# Designing a nanobody against the Tudor domain-containing protein from Rudanella

Target, a Tudor domain-containing protein from Rudanella: MRQAITRDQLFEGAVVLYDGQERYTAIVQSVGKEQVCLLDIYGFCEERSTYSELRPCAISHYTLCRLGFRETEPLSTCYTMVLQTGRRPVSLYRKDRVWVLQIEANVVYVESLHQLQLVIWSLTGVMLKPMPAQPELEDDLINY

Starting design, a nanobody, numbered sequentially along the chain as shown: EVQLVESGGGLVQAGGSLRLSCVASGITLSRKALAWYRQPPGNERDWVATIDNTKTYYADSVKGRFTVSRDNAKNTLYLQMNSLEPEDTATYYCWDEYREIWGQGTLVTVSS

Predicted structure:
């Protein structure tokens, strides 16, 4: 079982894994003293959870794309984006079973999506939030 | 109980084709992001392909050769692998992005 997330690690927009009565990837809507309000990453299921029911969300191709990263190397070894403010490039790559974040001269290891969001915010002042999910219906203009 | 079970792996000659299946039980796979990853011997798991609703995405190393698809009626994710090369040898895993659930994997060996 992965370590639970402490309150000081959470913020509005954090992507976490809810592992309570159900299990799913969620976005933190608000952080309270005892409870956290969640919305699943697709925007359908709301939940009020305790901190003990939250787990770090894995860094994966999909979750990185939801934050605005794009793969730039074959075999999912390197992802990049350019922050909208300041036009600063951000690189994230996998090395020896860890994720390595690089922003200019800063090199930081990250293990989860909310940690990635926190580190980028700490270094740059930009809080990455998930982009909207793809439509549930087929994205096909002929459906008109 | 929620499970993902891959099948369809095996030994195949270079240039051949293989179709992998990932059947879910205890959950519905429809309309959520699902992915295939592969782990070559002695290496890390690498992303192969993702289907998010009807849109598909591929790692550059498999574009044009692999096709990911989903059959919602059968609650099954597929990976069609064509023009296989020895470098495609790996254990292939399906991944439910929404719930962070891995299958147990199916071994694909491509011989020269």
């Amino acid at each position: 079982m992965r370590q639970a997330i402490t309150r000081d690690q959470l913020f509005e927009g954090a992507v976490v894994l809810y592992d309570g009565q159900e299990r799913y990837t969620a976005i933190v809507q608000s952080v309270g003293k005892e409870q956290v309000c969640l919305l699943d990453i697709y925007g359908f299921c709301e939940e009020r959870s305790t901190y003990s029911e939250l787990r770090p969300c894995a860094i994966s191709h999909y979750t990185l794309c939801r934050l605005g990263f794009r793969e730039t190397e074959p075999l999912s070894t390197c992802y990049t984006m350019v922050l909208q403010t300041g036009r600063r490039p951000v690189s994230l790559y996998r090395k020896d079973r860890v994720w390595v974040l690089q922003i200019e001269a800063n090199v930081v290891y990250v293990e989860s999506l909310h940690q990635l969001q926190l580190v980028i915010w700490s270094l740059t002042g930009v809080m990455l939030k998930p982009m909207p999910a793809q439509p549930e219906l087929e994205d096909d203009l002929i459906n008109y | 109980e929620v499970q993902l079970v891959e099948s369809g792996g095996g030994l195949v000659q270079a240039g051949g084709s293989l179709r992998l299946s990932c059947v879910a039980s205890g959950i519905t796979l429809s309309r959520k992001a699902l992915a295939w990853y592969r782990q070559p011997p002695g290496n890390e798991r690498d992303w192969v392909a993702t289907i998010d609703n009807t849109k598909t995405y591929y790692a550059d190393s498999v574009k044009g050769r692999f096709t990911v698809s989903r059959d919602n009626a059968k609650n099954t994710l597929y990976l069609q692998m064509n023009s296989l090369e020895p470098e495609d040898t790996a254990t292939y895993y399906c991944w439910d992005e929404y719930r962070e659930i891995w299958g147990q994997g199916t071994l694909v060996t491509v011989s020269s």

The structures and binding effects described here are all computed; none has been measured.

## 1. R31L + K32W + T54H

The starting design is the first current lead. Its R31, in CDR1, forms a salt bridge with the target's E136 and lies against it. The neighbouring K32 rests on the target's Y42, while T54, in CDR2, has no lasting contact.

Introducing R31L + K32W + T54H into the binder is predicted to keep its affinity for the target about the same, so the starting design remains the current lead. L31 now only grazes the target's Y42, W32 still covers that tyrosine, and H54 finds no partner. Elsewhere, the binder's K55 gains a salt bridge with the target's D140, which may help offset the one lost at position 31.

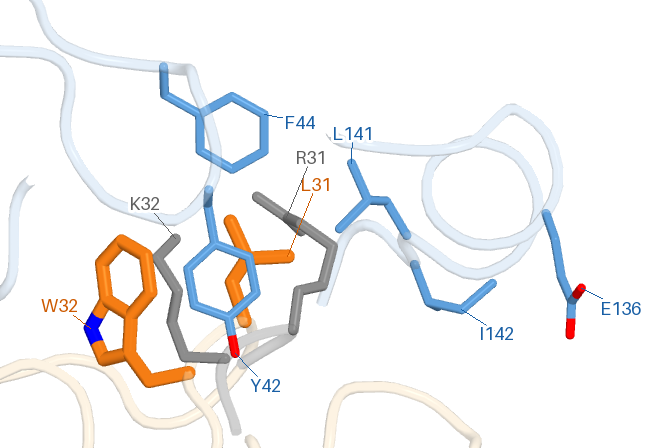
Close-up of R31L and K32W near target residues Y42, F44 and E136, with the old side chains gray, the new ones orange and the target blue. Here and below, any dashes link polar atoms that lie close in one sampled model; the discussion ignores those that don't recur across predictions.

## 2. R31K + N53R + T54S

This design also starts from the original nanobody. R31 holds the target's E136 as before, N53 in CDR2 brushes the target's P135, E136 and L137, and T54 again contributes nothing steady.

What R31K + N53R + T54S produces, where the target is concerned, is tighter predicted binding, and this design becomes the current lead. K31 loses the contact with E136, but the side chain of R53 hydrogen-bonds to the backbone of the target's Q134, and S54 hydrogen-bonds to E136. The new polar contacts in CDR2 probably outweigh the lost salt bridge, though the three mutations are not separated.

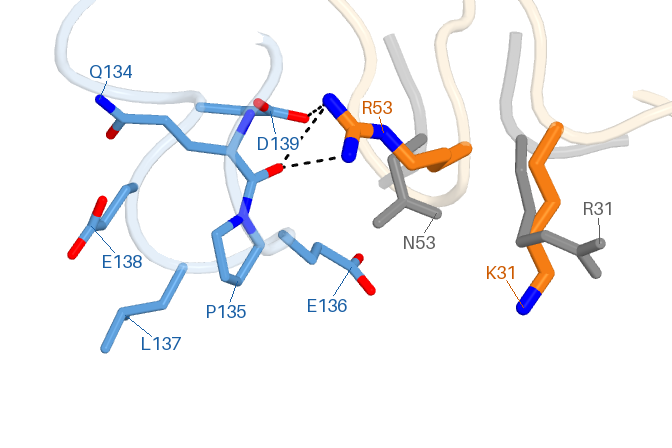
Close-up of N53R and R31K with target residues Q134, P135, E136 and L137.

## 3. K31R + A33F + E100G

K31R restores the original arginine at a position that now has no steady contact. A33, in CDR1, makes a backbone hydrogen bond to the target's Y42 and packs against Y62. E100, in CDR3, pairs with the target's R2, rests on L17, C57 and A58, and hydrogen-bonds to the backbone of A58. Its own backbone bonds to R23.

When you put K31R + A33F + E100G into the binder, predicted affinity for the target falls sharply, and the current lead stays. The modelled complex has no dependable placement, so no new contacts can be read from it. Glycine has no side chain to replace that of E100, and phenylalanine is far bulkier than alanine; either could plausibly contribute.

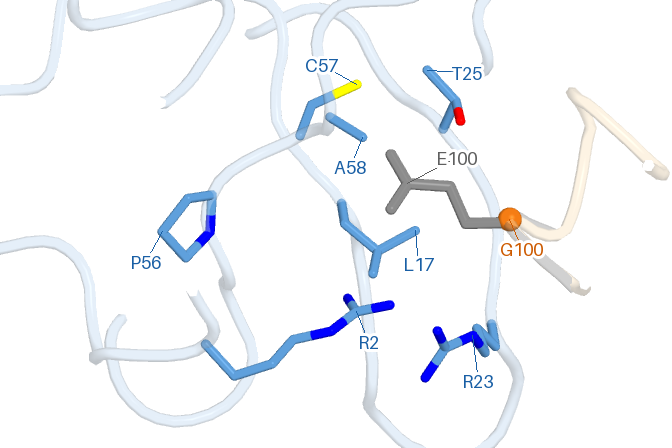
Close-up of E100G, laid onto the earlier design's pose, with target residues R2, L17, R23, C57 and A58.

## 4. S54T + Y57W + R99H

S54, in CDR2, hydrogen-bonds to the target's E136. Y57, also in CDR2, has no steady contact. R99, in CDR3, reaches the target's R23 through a backbone hydrogen bond.

If the binder takes on S54T + Y57W + R99H, its engagement with the target will likely be strongly impaired, so the current lead is kept. The model again fails to settle on a reliable arrangement. Nothing here shows which mutation matters most, and the earlier contacts alone don't explain so large a drop.

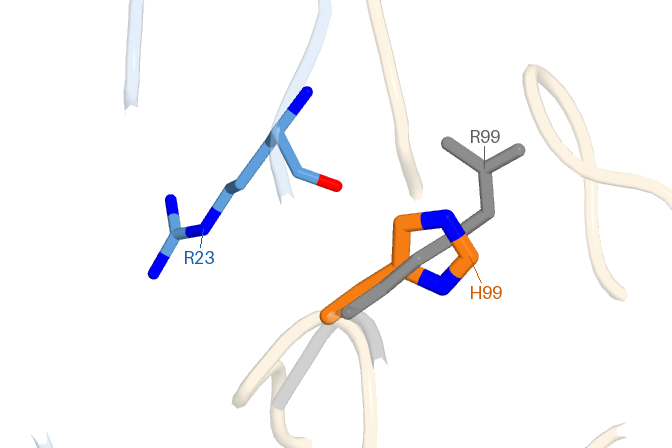
Close-up of R99H with target residue R23.

## 5. Y57R + W95L + R99W

Y57 and R99 are as just described: one without a steady contact, the other bonded through its backbone to the target's R23. W95, in CDR3, lightly touches the target's S60.

Introducing Y57R + W95L + R99W into the binder is predicted to lower its affinity for the target by a wide margin, and the current lead carries on. With no trustworthy pose, the new side chains can't be assigned partners. The old contacts are too modest to account for the result, and the three changes can't be told apart.

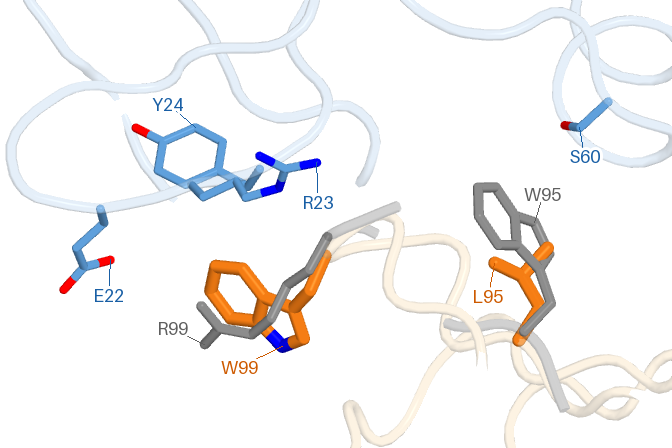
Close-up of R99W and W95L, laid onto the earlier design's pose, with target residues R23, Y24 and S60.

## 6. Y57S

This is a single mutation in CDR2, at the tyrosine that makes no steady contact with the target.

What Y57S produces, where the target is concerned, is tighter predicted binding, and the design becomes the current lead. S57 makes no steady contact either, so the interface doesn't explain the gain. What can be said is that a small polar residue is predicted to serve better here than the large aromatic one.

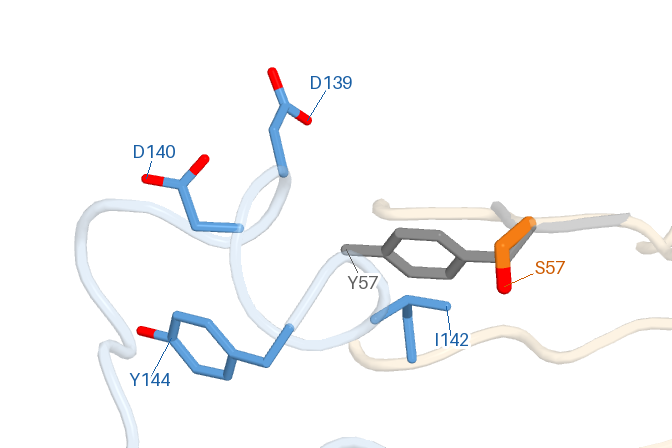
Close-up of Y57S with target residues D139, D140, I142 and Y144.

## 7. R53L + Y98W + E100D

R53 now only skims the target's F44, P135 and E136. Y98, in CDR3, packs among the target's Y24, D40, I41 and Y42, hydrogen-bonds to D40, and bonds to T25 through its backbone. E100 still pairs with the target's R2 and sits against L17, C57 and A58.

When you put R53L + Y98W + E100D into the binder, predicted affinity for the target falls, and the current lead stands. L53 packs on the target's Y42 and P135, and W98 keeps its aromatic neighbours but loses the bond to D40. D100 gives up R2, C57 and A58 for a salt bridge with R23. Aspartate is shorter than glutamate, which may be why it covers less of the target, but the three effects remain entangled.

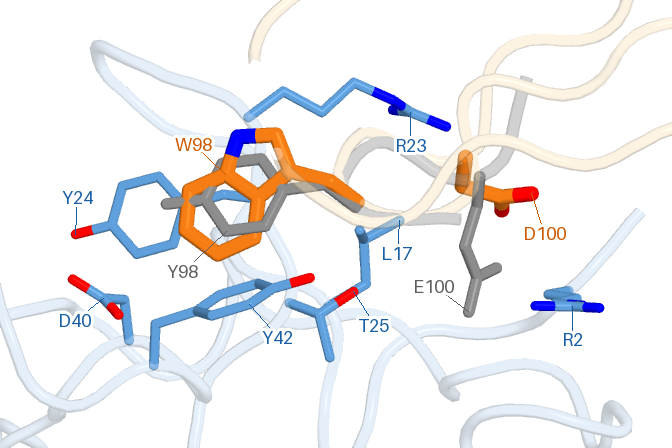
Close-up of Y98W and E100D with target residues R2, L17, R23, Y24, D40 and Y42.

## 8. S54G + S57W + I101L

In the current lead's model, neither S54 nor S57 has a steady contact, and I101, in CDR3, just touches the target's R23.

If the binder takes on S54G + S57W + I101L, its engagement with the target will likely be strongly impaired, and the current lead remains. No reliable pose emerges. Tryptophan at position 57 has now appeared in two combinations with large predicted losses, which makes it suspect, though it has never been tested alone.

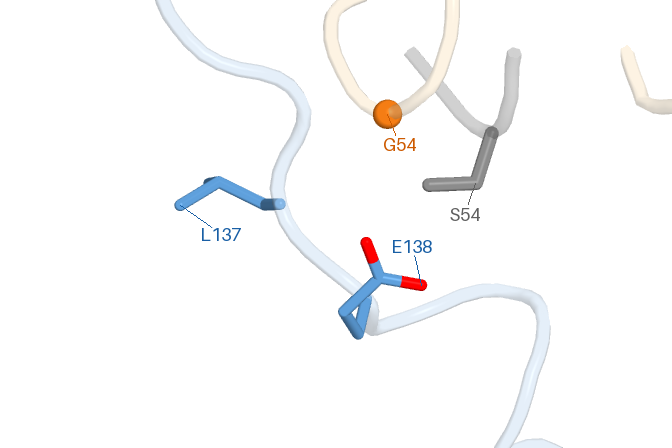
Close-up of S54G with target residues L137 and E138.

## 9. R53Y + K55H + E100Q

R53 skims the target's F44, P135 and E136, and K55, also in CDR2, has no steady contact. E100 keeps its salt bridge with the target's R2 and its place against L17, C57 and A58.

Introducing R53Y + K55H + E100Q into the binder is predicted to raise its affinity for the target, and this design becomes the current lead. Y53 packs on the target's Y42 and P135, while H55 lightly meets Q134 and E136. Q100 loses the salt bridge but keeps every other contact, including the side-chain hydrogen bond to the backbone of A58. The aromatic ring at 53 probably suits its new neighbours, though its share of the gain is not isolated.

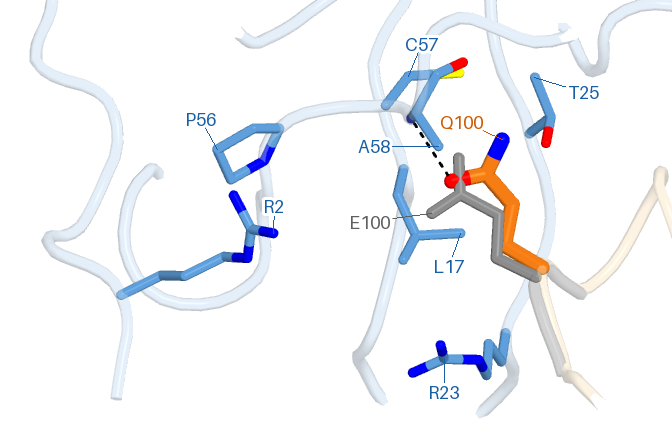
Close-up of E100Q with target residues R2, L17, R23, C57 and A58.

## 10. E97D

E97, in CDR3, makes a backbone hydrogen bond to the target's T25, hydrogen-bonds to S60 and packs on Y62.

What E97D produces, where the target is concerned, is essentially unaltered predicted binding, so the current lead is unchanged. D97 keeps all three contacts, and the binder's D46 adds a hydrogen bond to the target's T77. Keeping the acidic group is the likely reason the swap is tolerated.

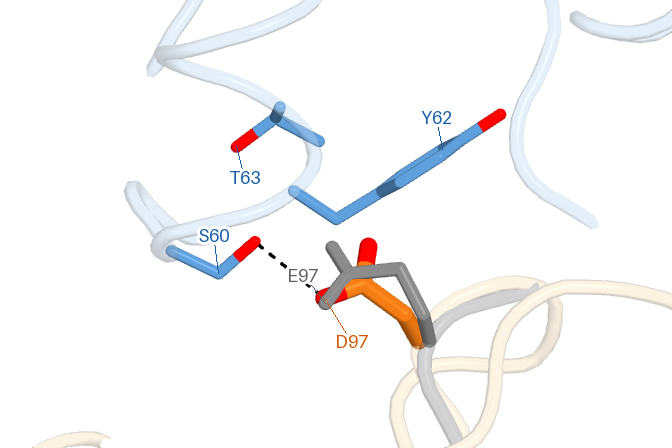
Close-up of E97D with target residues S60, Y62 and T63.

## 11. Y98F

Y98 is still surrounded by the target's Y24, D40, I41 and Y42, with its hydrogen bond to D40 and its backbone bonds to T25. This mutation removes only the hydroxyl group.

When you put Y98F into the binder, predicted affinity for the target holds at about the same level, and the current lead stays. F98 keeps all the packing and the backbone bonds, losing only the link to D40. The aromatic ring therefore seems to matter more than the hydroxyl.

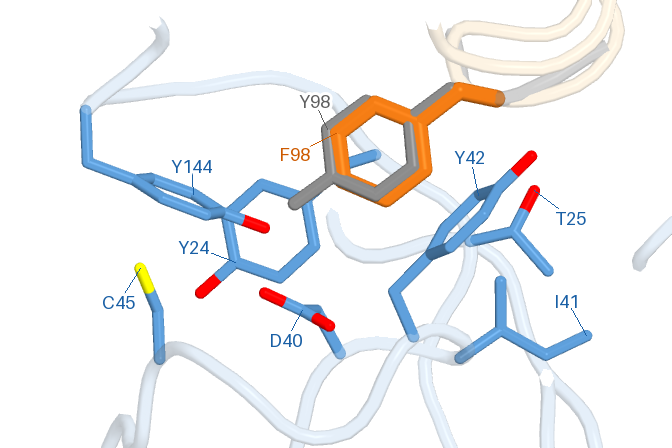
Close-up of Y98F with target residues Y24, T25, D40, I41 and Y42.

## 12. T50H + Y53L + W95S

T50, in CDR2, barely reaches the target's H61. Y53 packs on the target's Y42 and P135, and W95 lies against A58.

If the binder takes on T50H + Y53L + W95S, its engagement with the target will likely be strongly impaired, and the current lead is retained. H50 gains packing on the target's Y62, but L53 keeps only Y42, and S95 has no steady contact. Losing two aromatic side chains at once is a plausible cause, with neither one singled out.

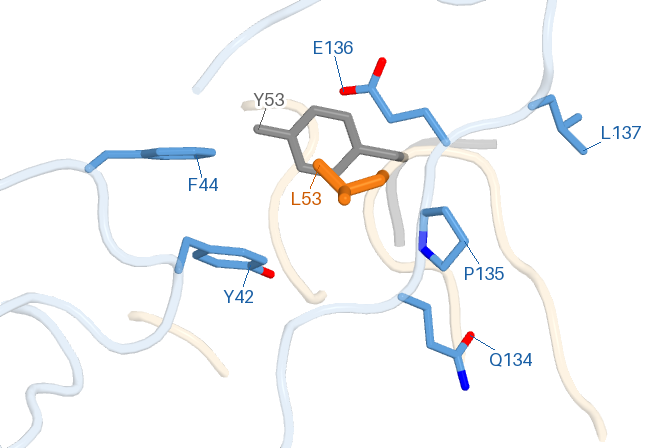
Close-up of Y53L with target residues Y42, F44, P135 and E136.

## 13. D52Q + S54Y + E97M

D52, in CDR2, hydrogen-bonds to the target's Y42 and packs on it. S54 hydrogen-bonds to E136, and E97 holds T25, S60 and Y62.

Introducing D52Q + S54Y + E97M into the binder is predicted to lower its affinity for the target by a wide margin, so the current lead continues. The model offers no dependable pose. Two acidic residues lose their charge together, which may contribute, but the bulkier residue at 54 can't be excluded.

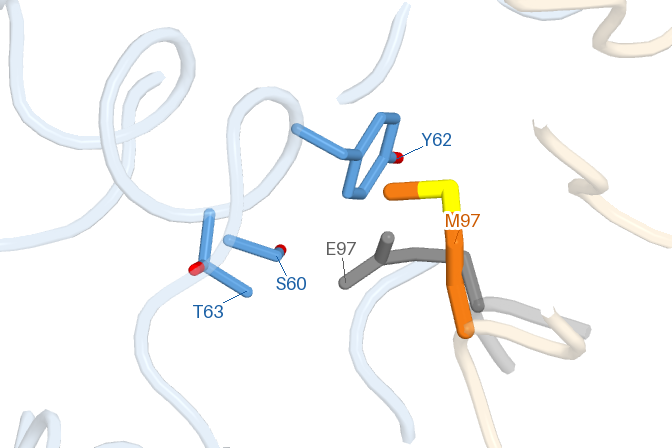
Close-up of E97M, laid onto the earlier design's pose, with target residues S60, Y62 and T63.

## 14. K32M + Y98M + R99Y

K32 forms a salt bridge with the target's D40 and packs on Y42 and F44. Y98 occupies its usual site beside Y24, D40, I41 and Y42, and R99 contacts R23, partly through its backbone.

What K32M + Y98M + R99Y produces, where the target is concerned, is much weaker predicted binding, and the current lead holds its place. M32 keeps only Y42. M98 loses I41 and the hydrogen bond to D40, while Y99 keeps both contacts with R23. The likely costs are the charge at 32 and the aromatic ring at 98, though the combination doesn't apportion them.

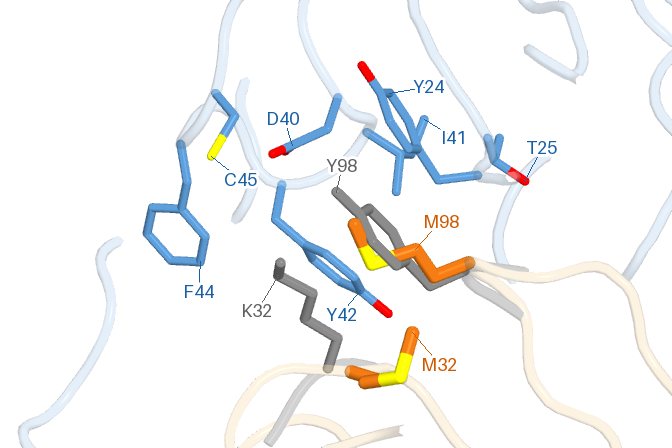
Close-up of Y98M and K32M with target residues Y24, D40, I41, Y42 and F44.

## 15. S54T + Y98T + R99I

S54 hydrogen-bonds to the target's E136, Y98 fills the site around Y24 and Y42, and R99 rests on R23 while bonding to it through its backbone.

When you put S54T + Y98T + R99I into the binder, predicted affinity for the target falls sharply, and the current lead is kept. T54 loses E136. T98 packs only on Y24, though its backbone bonds to T25 survive, and I99 keeps both contacts with R23. Threonine is much smaller than tyrosine and has no ring, so position 98 is a likely source of the loss.

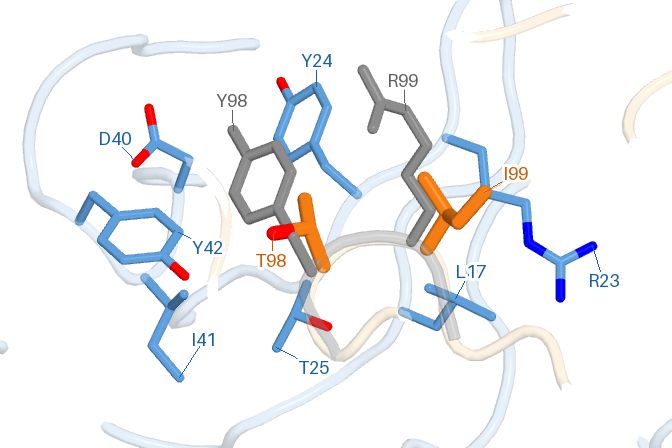
Close-up of Y98T and R99I with target residues R23, Y24, D40, I41 and Y42.

## 16. A33S + D52A + Y98F

A33 bonds through its backbone to the target's Y42 and packs on Y62. D52 hydrogen-bonds to Y42 and packs on it, and Y98 sits in its aromatic surroundings.

If the binder takes on A33S + D52A + Y98F, its engagement with the target will likely be strongly impaired, and the current lead remains. S33 keeps both of its predecessor's contacts, and F98 behaves as it did alone, when predicted binding held. A52 has no steady contact, so the lost acidic side chain is the likelier cause, although A33S is not ruled out.

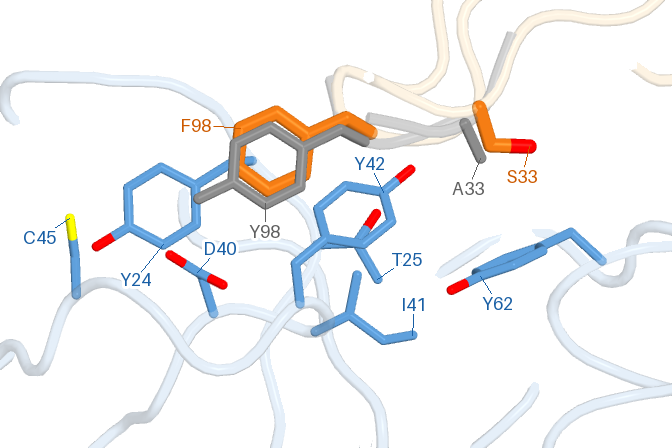
Close-up of Y98F and A33S with target residues Y24, D40, I41, Y42 and Y62.

## 17. H55I

H55, in CDR2, lightly touches the target's Q134 and E136.

Introducing H55I into the binder is predicted to keep its affinity for the target about the same, so the current lead stays. I55 packs on the target's L137, E138 and D140. That is more contact than histidine made, yet no gain is predicted, and the contacts don't explain why.

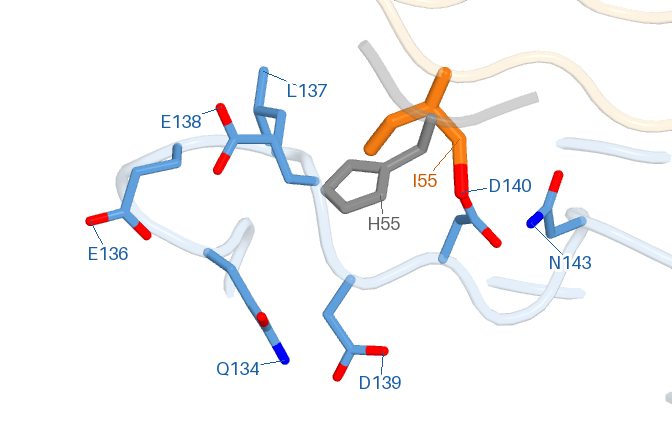
Close-up of H55I with target residues Q134, E136, L137, E138 and D140.

## The best design

The best design overall is the one from section 9, predicted to bind far better than the starting nanobody. It differs from it by R31K + N53Y + T54S + K55H + Y57S + E100Q.

Final design: EVQLVESGGGLVQAGGSLRLSCVASGITLSKKALAWYRQPPGNERDWVATIDYSHTSYADSVKGRFTVSRDNAKNTLYLQMNSLEPEDTATYYCWDEYRQIWGQGTLVTVSS

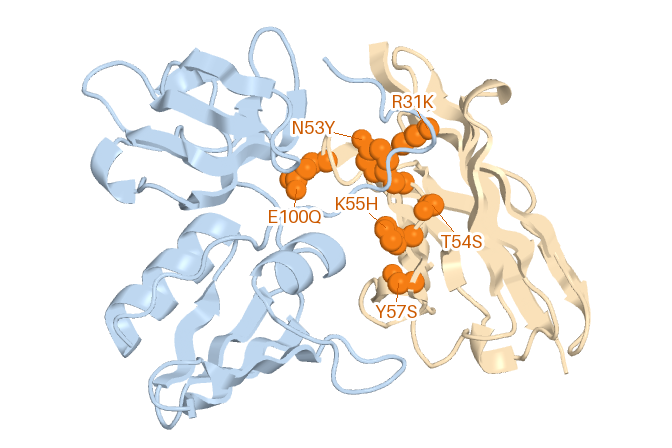
The whole final complex, with the target pale blue, the binder pale orange and the side chains that differ from the start shown as orange spheres.

## What this target wants from a binder

The predictions favor a CDR3 centred on an aromatic residue at 98, set among the target's Y24, D40, I41 and Y42. Phenylalanine alone does as well as tyrosine, while the sets containing methionine or threonine fall sharply. At 97, they favor an acidic side chain facing the target's S60 and Y62. At 100, glutamine is compatible with a gain, so a negative charge seems unnecessary; the sets with aspartate or glycine do worse.

In CDR2, the best design has tyrosine at 53, against the target's Y42 and P135, and both sets with leucine there lose ground. Serine suits 54, where it can reach E136, and small, polar serine is clearly favored over tyrosine at 57. Position 55 tolerates histidine or isoleucine. An acidic residue at 52, beside Y42, looks worth keeping, as both sets that replace it drop steeply.

Other advice is more tentative, because the changes came in groups. It seems prudent to keep alanine at 33, tryptophan at 95 and arginine at 99, and to avoid tryptophan or arginine at 57. Lysine at 32 can pair with the target's D40, though tryptophan was tolerated there in the starting design. The framework residues E44, which pairs with the target's R94, and W47, which packs on H61, were never varied, so their importance is inferred from contacts alone.